How can an antibody grip a surface that mixes greasy side chains with charged and polar ones? That is the problem posed by this site on a 4Fe-4S ferredoxin-type domain-containing protein from Katanobacteria. All structures and binding outcomes here come from prediction, and none from experiment.

The target sequence is: MGDKIHKVKINSEKCIACGVCMSNDPNFFKLNEEKNVTEIDYSAKKPDDYTLEMIAQMCPVGAIEIYDENGNLITPNI

The starting antibody Fv is: VH: QVQLQQSGAELVRPGTSVKISCKASGYTFTSPRLGWVKQRPGHGLEWIGDIFSRYGLENYNEKFKGKATLTADTSSSTAYMQLSSLTSEDSAVYFCATLGPPENYWGQGTTLTVSS VL: DIQMTQSSSSFSVSLGDRTTITCKASEDIGILLAWFQQKPGNAPRLLISGASIRQTGVPSRFSGSGSGKDYTLSITSLQTEDVATYYCQQFTMGLYTFGGGTKLEIK

Backbone model:
């Protein structure tokens, strides 16, 4: 089973800028006020894989997408 | 479809241990955290802890440290909760659940009765 | 150690009425709050997360609001199937605390 996070992104069509992810890591997740969506600051230090998956699972709309090194979607898992 | 199937009701004596199982199907077992919740009449719902099997990491409510031990067997997609040194206060319904939205699924509950 | 308080343990309400259930956090939890419905003999069901985000399959008569420390679950046009116990839950830092529950009963 692929166990390594390779890519994380925000599905901007789902994102509602609710603030959950930004509350957990405000350096990595930033509000784009003009678009009213959360964006990732890829220049910031990425949270470790455990923390990142935990944050993604708290998103009420499943907007945080995490992929393994083979391109398979790890979360949302449904 | 996602299902969490728990082991059956237990009637046990004080001072013993019990192990309750939660078998998952319909999703990748290692992805969401799997949690355990205690429910006693008059006490509502209490979060016991969770296991993130991808990382082999557990997080416990401080109240349940030393009482509950959470494990998982990824090859059988089954989580376990062991409760030790049982007393009448441990008599409750216990649920397993993937409480993270949008992936919120619950087992059917396991009734534990601790009786002398 | 965040405590969640639901000040009313039960309400008696009439079918078709609007009902509001409240929940108070001991600390600022932002929008990291969920509402669950539980009917006797069943597991809890997630209704609302992120304080106001209705989950799939939840009727539109359920709504949530609040941030900071004070939260409400509103049920408009109460139906017989809404008779249940409702719990709030905070989920800051990946730790979970439930409120004591509020039971809705039909008059």
């Amino acid at each position: 089973m692929g166990d390594k996070i390779h890519k994380v992104k925000i599905n901007s069509e789902k994102c509602i800028a609710c603030g959950v992810c930004m509350s957990n890591d405000p350096n990595f997740f930033k509000l784009n006020e003009e678009k009213n969506v959360t964006e990732i600051d890829y220049s910031a230090k990425k949270p470790d894989d455990y923390t990142l998956e935990m944050i993604a699972q708290m998103c009420p709309v499943g907007a945080i997408e995490i992929y393994d090194e083979n391109g398979n979607l790890i979360t949302p898992n449904i | 479809q996602v299902q969490l199937q728990q082991s059956g009701a237990e009637l046990v004596r004080p001072g013993t241990s019990v192990k309750i199982s939660c078998k998952a199907s319909g999703y990748t077992f290692t992805s969401p955290r799997l949690g355990w919740v205690k429910q006693r009449p008059g006490h509502g719902l209490e979060w016991i802890g969770d296991i993130f099997s991808r990382y082999g990491l557990e997080n416990y409510n401080e109240k349940f440290k030393g009482k509950a031990t959470l494990t998982a067997d990824t090859s059988s997609s089954t989580a376990y909760m062991q409760l030790s040194s049982l007393t009448s206060e441990d008599s409750a319904v216990y649920f397993c659940a993937t409480l993270g939205p949008p992936e919120n699924y619950w087992g059917q509950g396991t009734t534990l009765t601790v009786s002398s | 150690d965040i405590q969640m308080t639901q000040s009313s343990s039960s309400f008696s309400v009439s079918l078709g009425d609007r009902t509001t259930i409240t929940c108070k956090a001991s600390e600022d939890i932002g929008i990291l709050l969920a509402w669950f419905q539980q009917k006797p003999g069943n597991a809890p069901r997630l209704l609302i997360s992120g304080a106001s985000i209705r989950q799939t399959g939840v009727p539109s008569r359920f709504s949530g609001s609040g941030s900071g420390k004070d939260y409400t679950l509103s049920i408009t046009s109460l139906q017989t199937e809404d008779v249940a116990t409702y719990y709030c839950q905070q989920f800051t830092m990946g730790l979970y605390t439930f409120g004591g529950g509020t039971k809705l009963e039909i008059k």

Heavy and light chain residues carry the prefixes H: and L:, and target residues carry none. Numbering is sequential along each chain. Each trial mutates the reference, meaning the best design so far.

## Trial 1: Three heavy loops

What happens with H:Ser31 to Arg, H:Tyr55 to His and H:Gly100 to Arg? Predicted binding is sharply reduced, and no reliable pose emerges. In the reference, H:Ser31 hydrogen bonds to Gln57 and Ile74, H:Tyr55 to Asp49 and Glu53, and H:Gly100 grazes Gln57. The arginines may crowd the site, but no single mutation can be blamed.

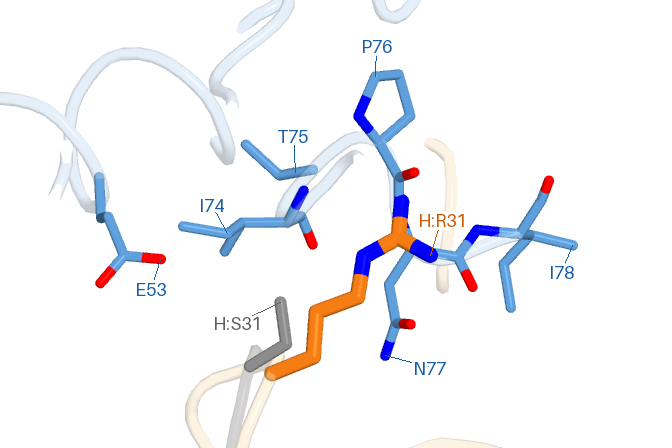
H:Ser31 to Arg near Glu53 and Ile74 through Ile78, with the old side chain gray, the new one orange and the target blue. These views use one predicted model apiece and draw its polar contacts as dashes; the description keeps to bonds found in a majority of the models.

## Trial 2: A ring in CDR-L1

How does L:Leu32 to Phe fare? It is predicted to be tolerated. The ring keeps leucine's contact with Val20 and also reaches Met58, so either hydrophobic residue seems to suit this patch. The reference stays.

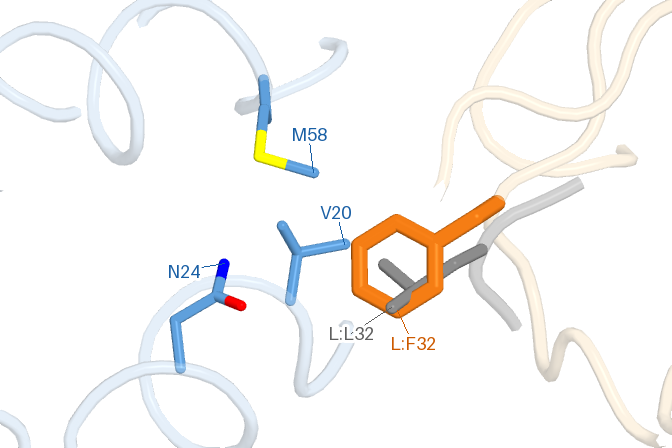
L:Leu32 to Phe beside Val20, Asn24 and Met58.

## Trial 3: A smaller residue in CDR-H1

What does H:Tyr27 to Ser do? Predicted binding is essentially unchanged. Packing against Ile78 disappears, as do hydrogen bonds from H:Ser31 and H:Arg33, while L:Ile53 gains Val61. The contacts do not explain why this costs so little, and the mutation is not kept.

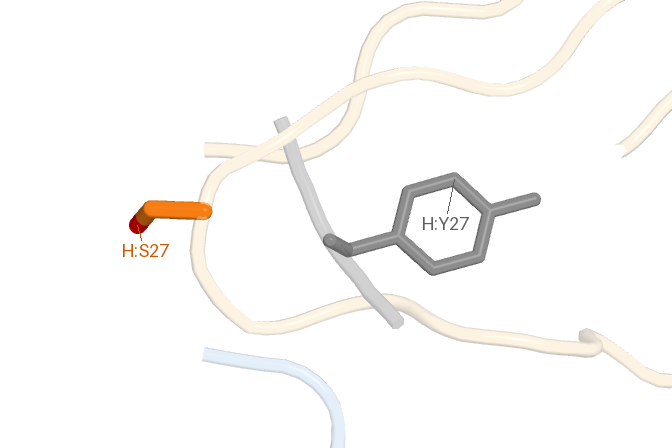
H:Tyr27 to Ser, with no target residue near enough to draw.

## Trial 4: Two aromatics

And H:Phe52 to Val with H:Tyr105 to Asn? The pair is predicted to be severely damaging, leaving no trustworthy pose. The rings lay against Tyr50 and Glu53, and against Ile78, respectively. Shorter side chains probably cannot cover those surfaces.

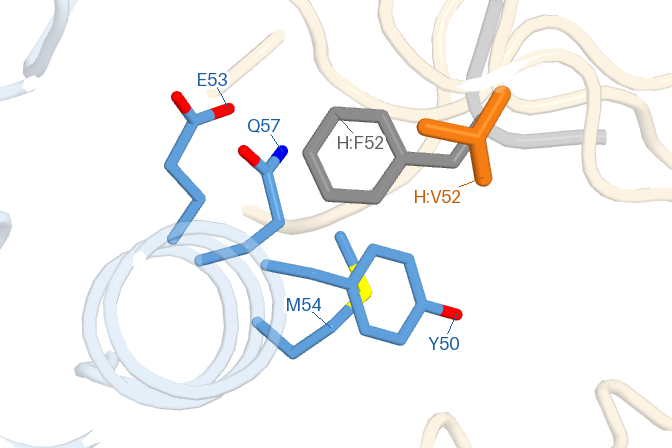
H:Phe52 to Val near Tyr50, Glu53, Met54 and Gln57.

## Trial 5: CDR-H1 and the light framework

What follows from H:Tyr27 to Trp and L:Ser49 to His? The variant is predicted to bind worse. Histidine meets Pro60 and hydrogen bonds to the Met58 backbone, but tryptophan only brushes Asn77. Positions H:27, H:103 and H:105 all lose Ile78, which may outweigh the gain.

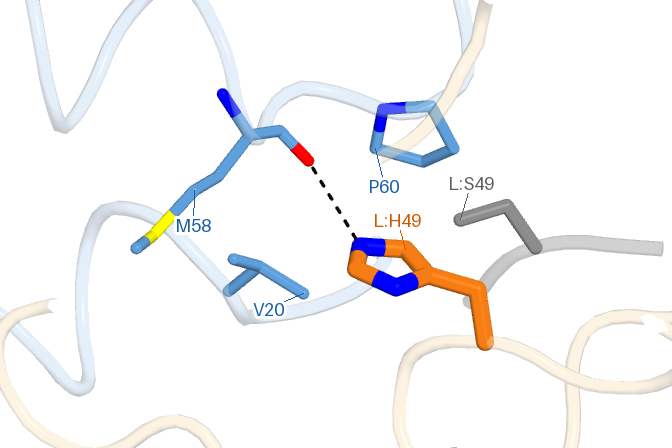
L:Ser49 to His beside Val20, Met58 and Pro60.

## Trial 6: Polarity across both chains

How about H:Thr28 to Ser, H:Arg54 to Phe and L:Ser49 to Leu? This is a poorer predicted binder, in a different pose. The H:Thr28 backbone bond to Asn77 goes, and leucine settles against Ile16 and Cys18. Phenylalanine cannot reproduce arginine's salt bridge to Glu53, a plausible cause of the shift.

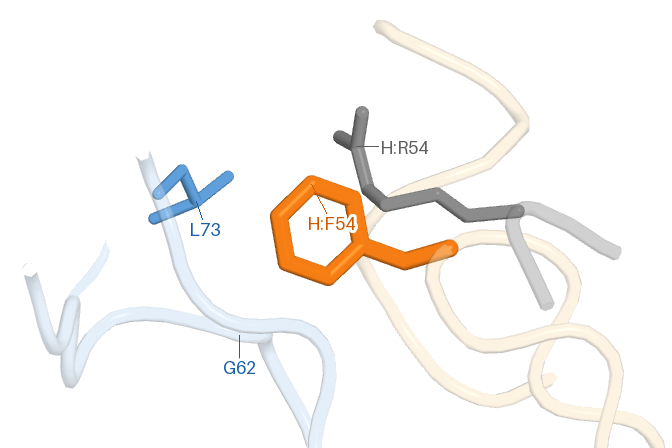
H:Arg54 to Phe with Gly62 and Leu73.

## Trial 7: The tip of CDR-H3

What comes of H:Pro101 to Gln, H:Pro102 to Gly and H:Glu103 to Tyr? Predicted binding is about unchanged, so the reference stands. Glutamine gains a backbone-to-backbone hydrogen bond with Gln57, glycine loses proline's contact with Gly62, and tyrosine touches Asn77 where glutamate touched Ile78. Gains and losses may cancel.

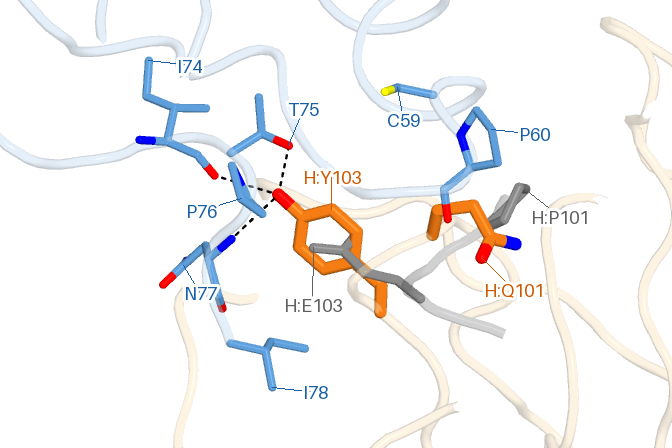
H:Pro101 to Gln and H:Glu103 to Tyr near Pro60 and Ile74 through Ile78.

## Trial 8: One proline

What about H:Pro101 to Gln alone? Predicted binding is improved, and this becomes the reference. The backbone bond with Gln57 appears again, and packing on Met58 is retained. Unlike proline, glutamine has a backbone NH to donate, which may explain the benefit. The accompanying mutations in trial 7 apparently offset it.

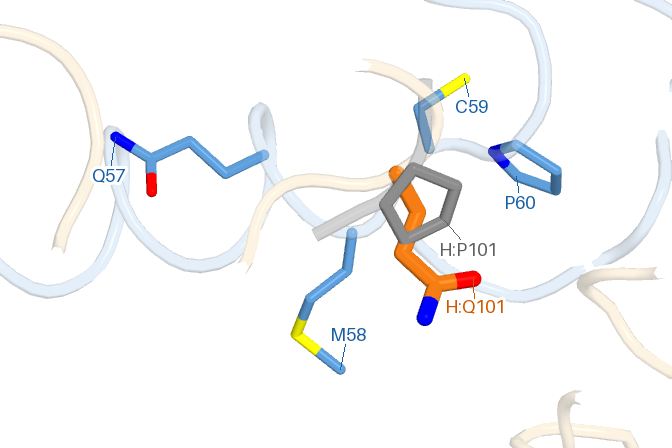
H:Pro101 to Gln beside Gln57, Met58, Cys59 and Pro60.

## Trial 9: The first loop of each chain

How do H:Arg33 to Phe and L:Ile31 to Val perform? Together they are predicted to be damaging. Phenylalanine still meets Met54, but the backbone bond to Gln57 is gone. The shorter valine keeps Gly19 and Val20 while losing Cys18. Either loss could matter.

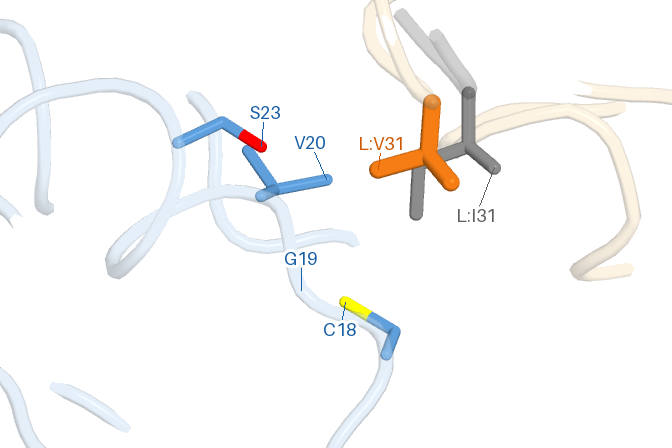
L:Ile31 to Val beside Cys18, Gly19, Val20 and Ser23.

## Trial 10: An acid in CDR-H2

What is the effect of H:Tyr55 to Asp? The design is predicted to bind far worse. Tyrosine packed against Asp49, Tyr50 and Glu53 and hydrogen bonded to the Asp49 backbone and to Glu53. Aspartate holds no lasting contact, and neighboring packing loosens. It is probably too short, and its charge unwelcome beside two acids.

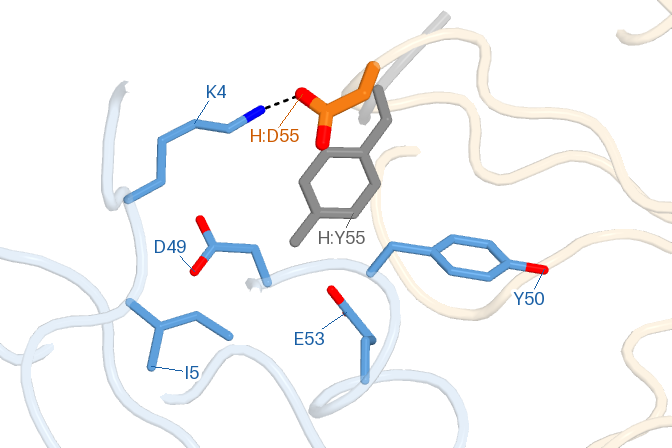
H:Tyr55 to Asp near Lys4, Asp49, Tyr50 and Glu53.

## Trial 11: Three aliphatic residues

Where do H:Pro32 to Ala, H:Phe52 to Leu and H:Arg54 to Ile lead? Predicted binding is greatly reduced, with no dependable pose. The proline rested on Gln57, the ring on Tyr50, Glu53 and Met54, and the arginine paired with Glu53. Aliphatic replacements supply neither a flat face nor a charge, though their separate costs are unknown.

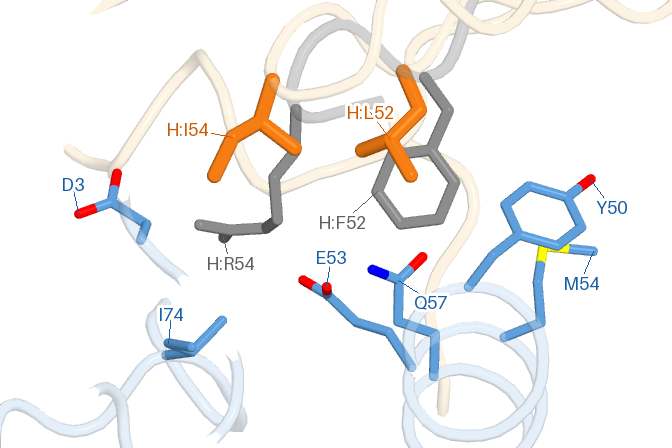
H:Phe52 to Leu and H:Arg54 to Ile near Tyr50, Glu53, Met54 and Ile74.

## Trial 12: Lysine and leucine

What of H:Phe52 to Lys with H:Tyr105 to Leu? This is a much poorer predicted binder, again without a credible pose. H:Tyr105 has no stable target contact in this reference, so suspicion falls on the lost ring over Tyr50 and Met54. An indirect role for H:Tyr105 remains possible.

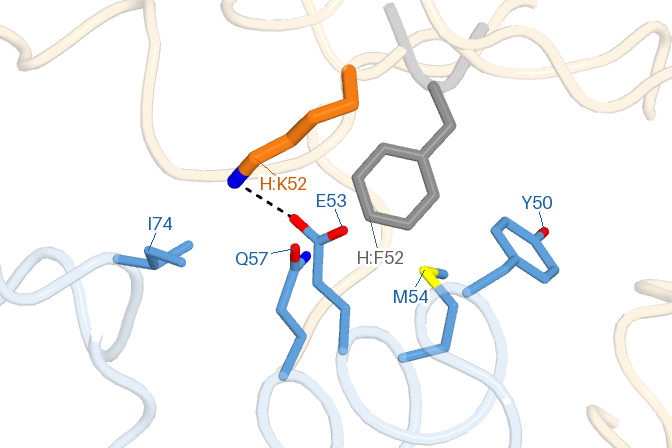
H:Phe52 to Lys near Tyr50, Glu53, Met54 and Gln57.

## Trial 13: Small residues in CDR-H3

How do H:Gly100 to Ser and H:Pro102 to Ala fare? They are predicted to be advantageous, and both enter the reference. Serine packs against Gln57, which glycine only skimmed, and alanine preserves proline's contact with Val61. H:Arg33 also gains a hydrogen bond to Gln57. The pair may seat the loop more snugly.

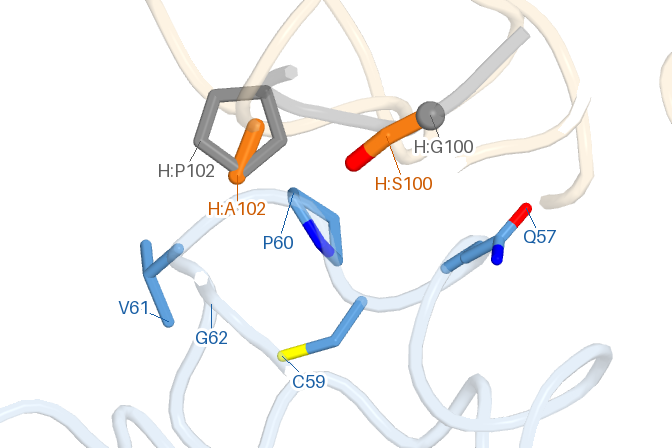
H:Gly100 to Ser and H:Pro102 to Ala near Gln57, Pro60 and Val61.

## Trial 14: Facing the target helix

What results from H:Arg33 to Pro, H:Phe52 to Tyr and H:Leu57 to Arg? The trio is predicted to bind better and is carried forward. Proline gives up arginine's hydrogen bonds but packs on Met54 and Gln57. Tyrosine keeps the ring contacts and adds a hydrogen bond to Glu53, while H:Arg57 covers Tyr50 as leucine did. The new hydroxyl is an appealing explanation, but the credit cannot be divided.

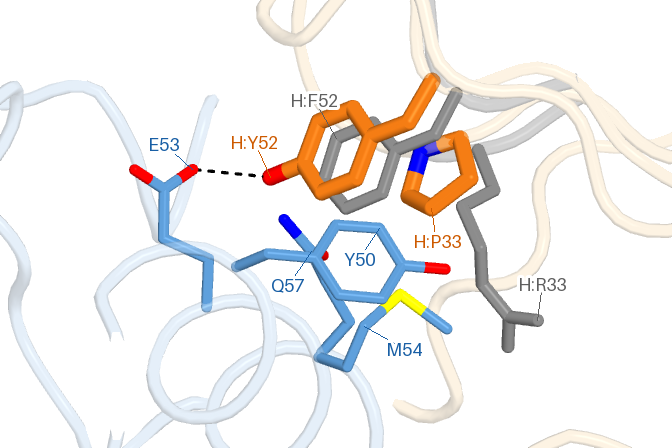
H:Phe52 to Tyr and H:Arg33 to Pro beside Tyr50, Glu53, Met54 and Gln57.

## Trial 15: Side-chain size

What happens with H:Pro32 to Leu, H:Ala102 to Gly and L:Phe91 to Val? Predicted binding is reduced. The original residues packed on Gln57, Val61 and Met58, respectively, whereas their replacements only graze the target. New hydrogen bonds from H:Ser31 and H:Ser100 apparently do not make up for it.

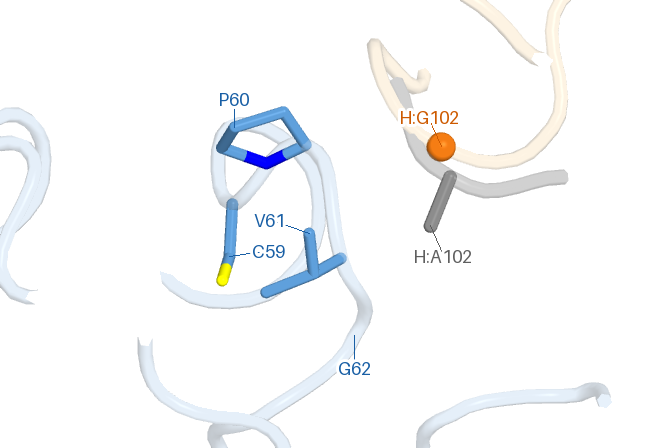
H:Ala102 to Gly near Cys59, Pro60, Val61 and Gly62.

## Trial 16: Polar replacements

And H:Arg54 to Tyr, H:Tyr105 to Ser and L:Phe91 to His? The combination is predicted to be highly damaging, and the pose changes. Tyrosine bonds to the Ile74 backbone in place of arginine's links to Glu53 and Lys4. Serine makes no firm contact, and histidine sits by Cys18 and Val20 rather than Met58. As in trial 6, losing the salt bridge may help dislodge the antibody.

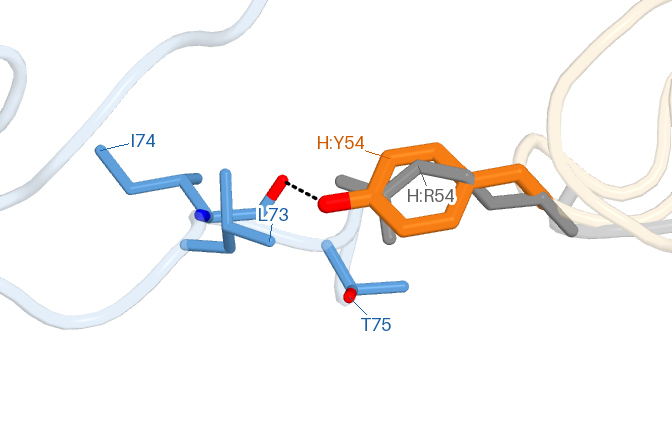
H:Arg54 to Tyr with Leu73, Ile74 and Thr75.

## Trial 17: Methionine and leucine

What do H:Tyr55 to Met and L:Ser49 to Leu bring? The variant is a far poorer predicted binder. Leucine touches Pro60, as serine did. Methionine still reaches Asp49 and Tyr50 but forms neither of tyrosine's hydrogen bonds, suggesting that hydrophobic bulk alone is insufficient here.

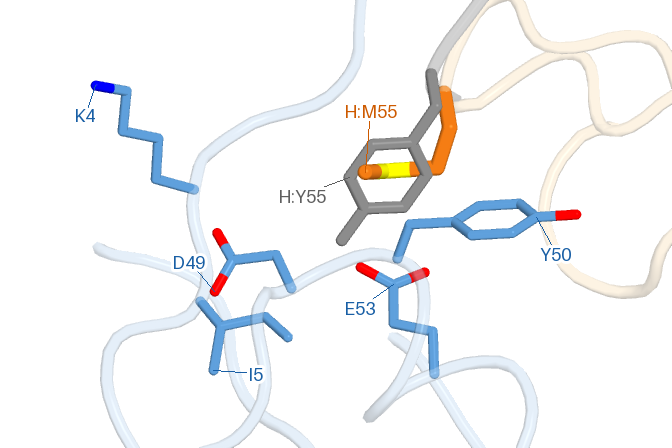
H:Tyr55 to Met near Lys4, Asp49, Tyr50 and Glu53.

## Trial 18: Charges in CDR-H2

How do H:Tyr52 to Asp, H:Tyr55 to Lys and H:Arg57 to Lys work together? They are predicted to bind worse. H:Lys55 forms a salt bridge with Glu53 and H:Lys57 keeps Tyr50, but aspartate puts a negative charge beside Glu53. The new bridge seemingly cannot repay that repulsion and the loss of both rings.

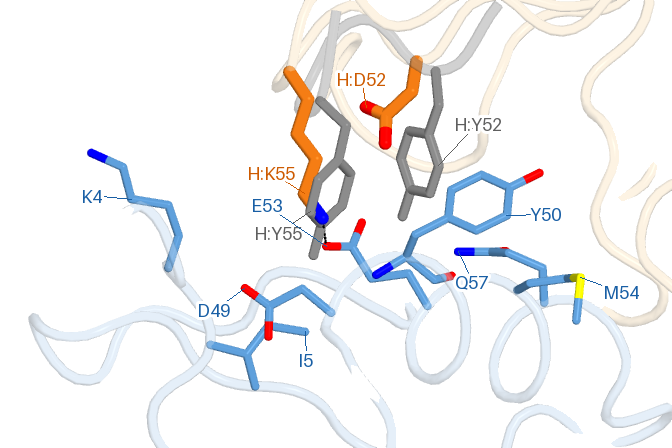
H:Tyr55 to Lys and H:Tyr52 to Asp near Asp49, Tyr50, Glu53 and Met54.

## What this target wants

The best design comes from trial 14 and includes the mutations of trials 8 and 13. It is predicted to bind far better than the start, with a confidently modelled interface.

Its sequence is: VH: QVQLQQSGAELVRPGTSVKISCKASGYTFTSPPLGWVKQRPGHGLEWIGDIYSRYGRENYNEKFKGKATLTADTSSSTAYMQLSSLTSEDSAVYFCATLSQAENYWGQGTTLTVSS VL: DIQMTQSSSSFSVSLGDRTTITCKASEDIGILLAWFQQKPGNAPRLLISGASIRQTGVPSRFSGSGSGKDYTLSITSLQTEDVATYYCQQFTMGLYTFGGGTKLEIK

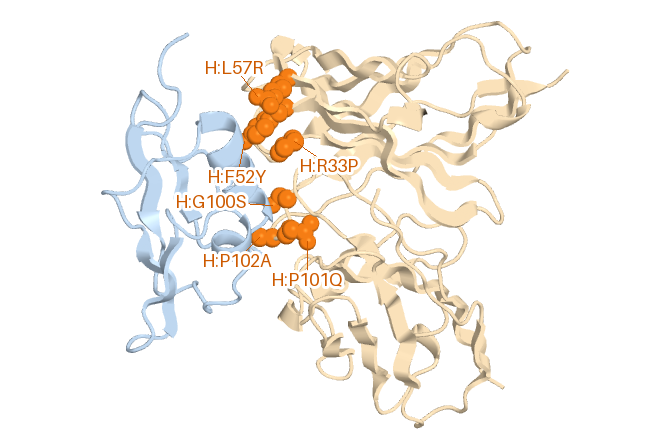
The final complex, with the target pale blue, the binder pale orange and the side chains that differ from the start as orange spheres.

The predictions favor a CDR-H2 built around Glu53, with tyrosines at H:52 and H:55 to pack and hydrogen bond, and arginine at H:54 for the salt bridge. Near Gln57 they favor prolines at H:32 and H:33 and a CDR-H3 with small residues at H:100 and H:102 flanking H:Gln101, whose backbone pairs with the target's. Hydrophobic residues at L:31, L:32, L:53 and L:91 cover the patch formed by Ile16, Val20, Met58 and Pro60. H:27 and L:32 show some latitude.

The predictions disfavor acids facing Glu53, nonaromatic residues at H:52, and replacing H:Arg54 or H:Tyr55. Of these warnings, only aspartate at H:55 was tested alone, so the rest are inferred from combined mutations.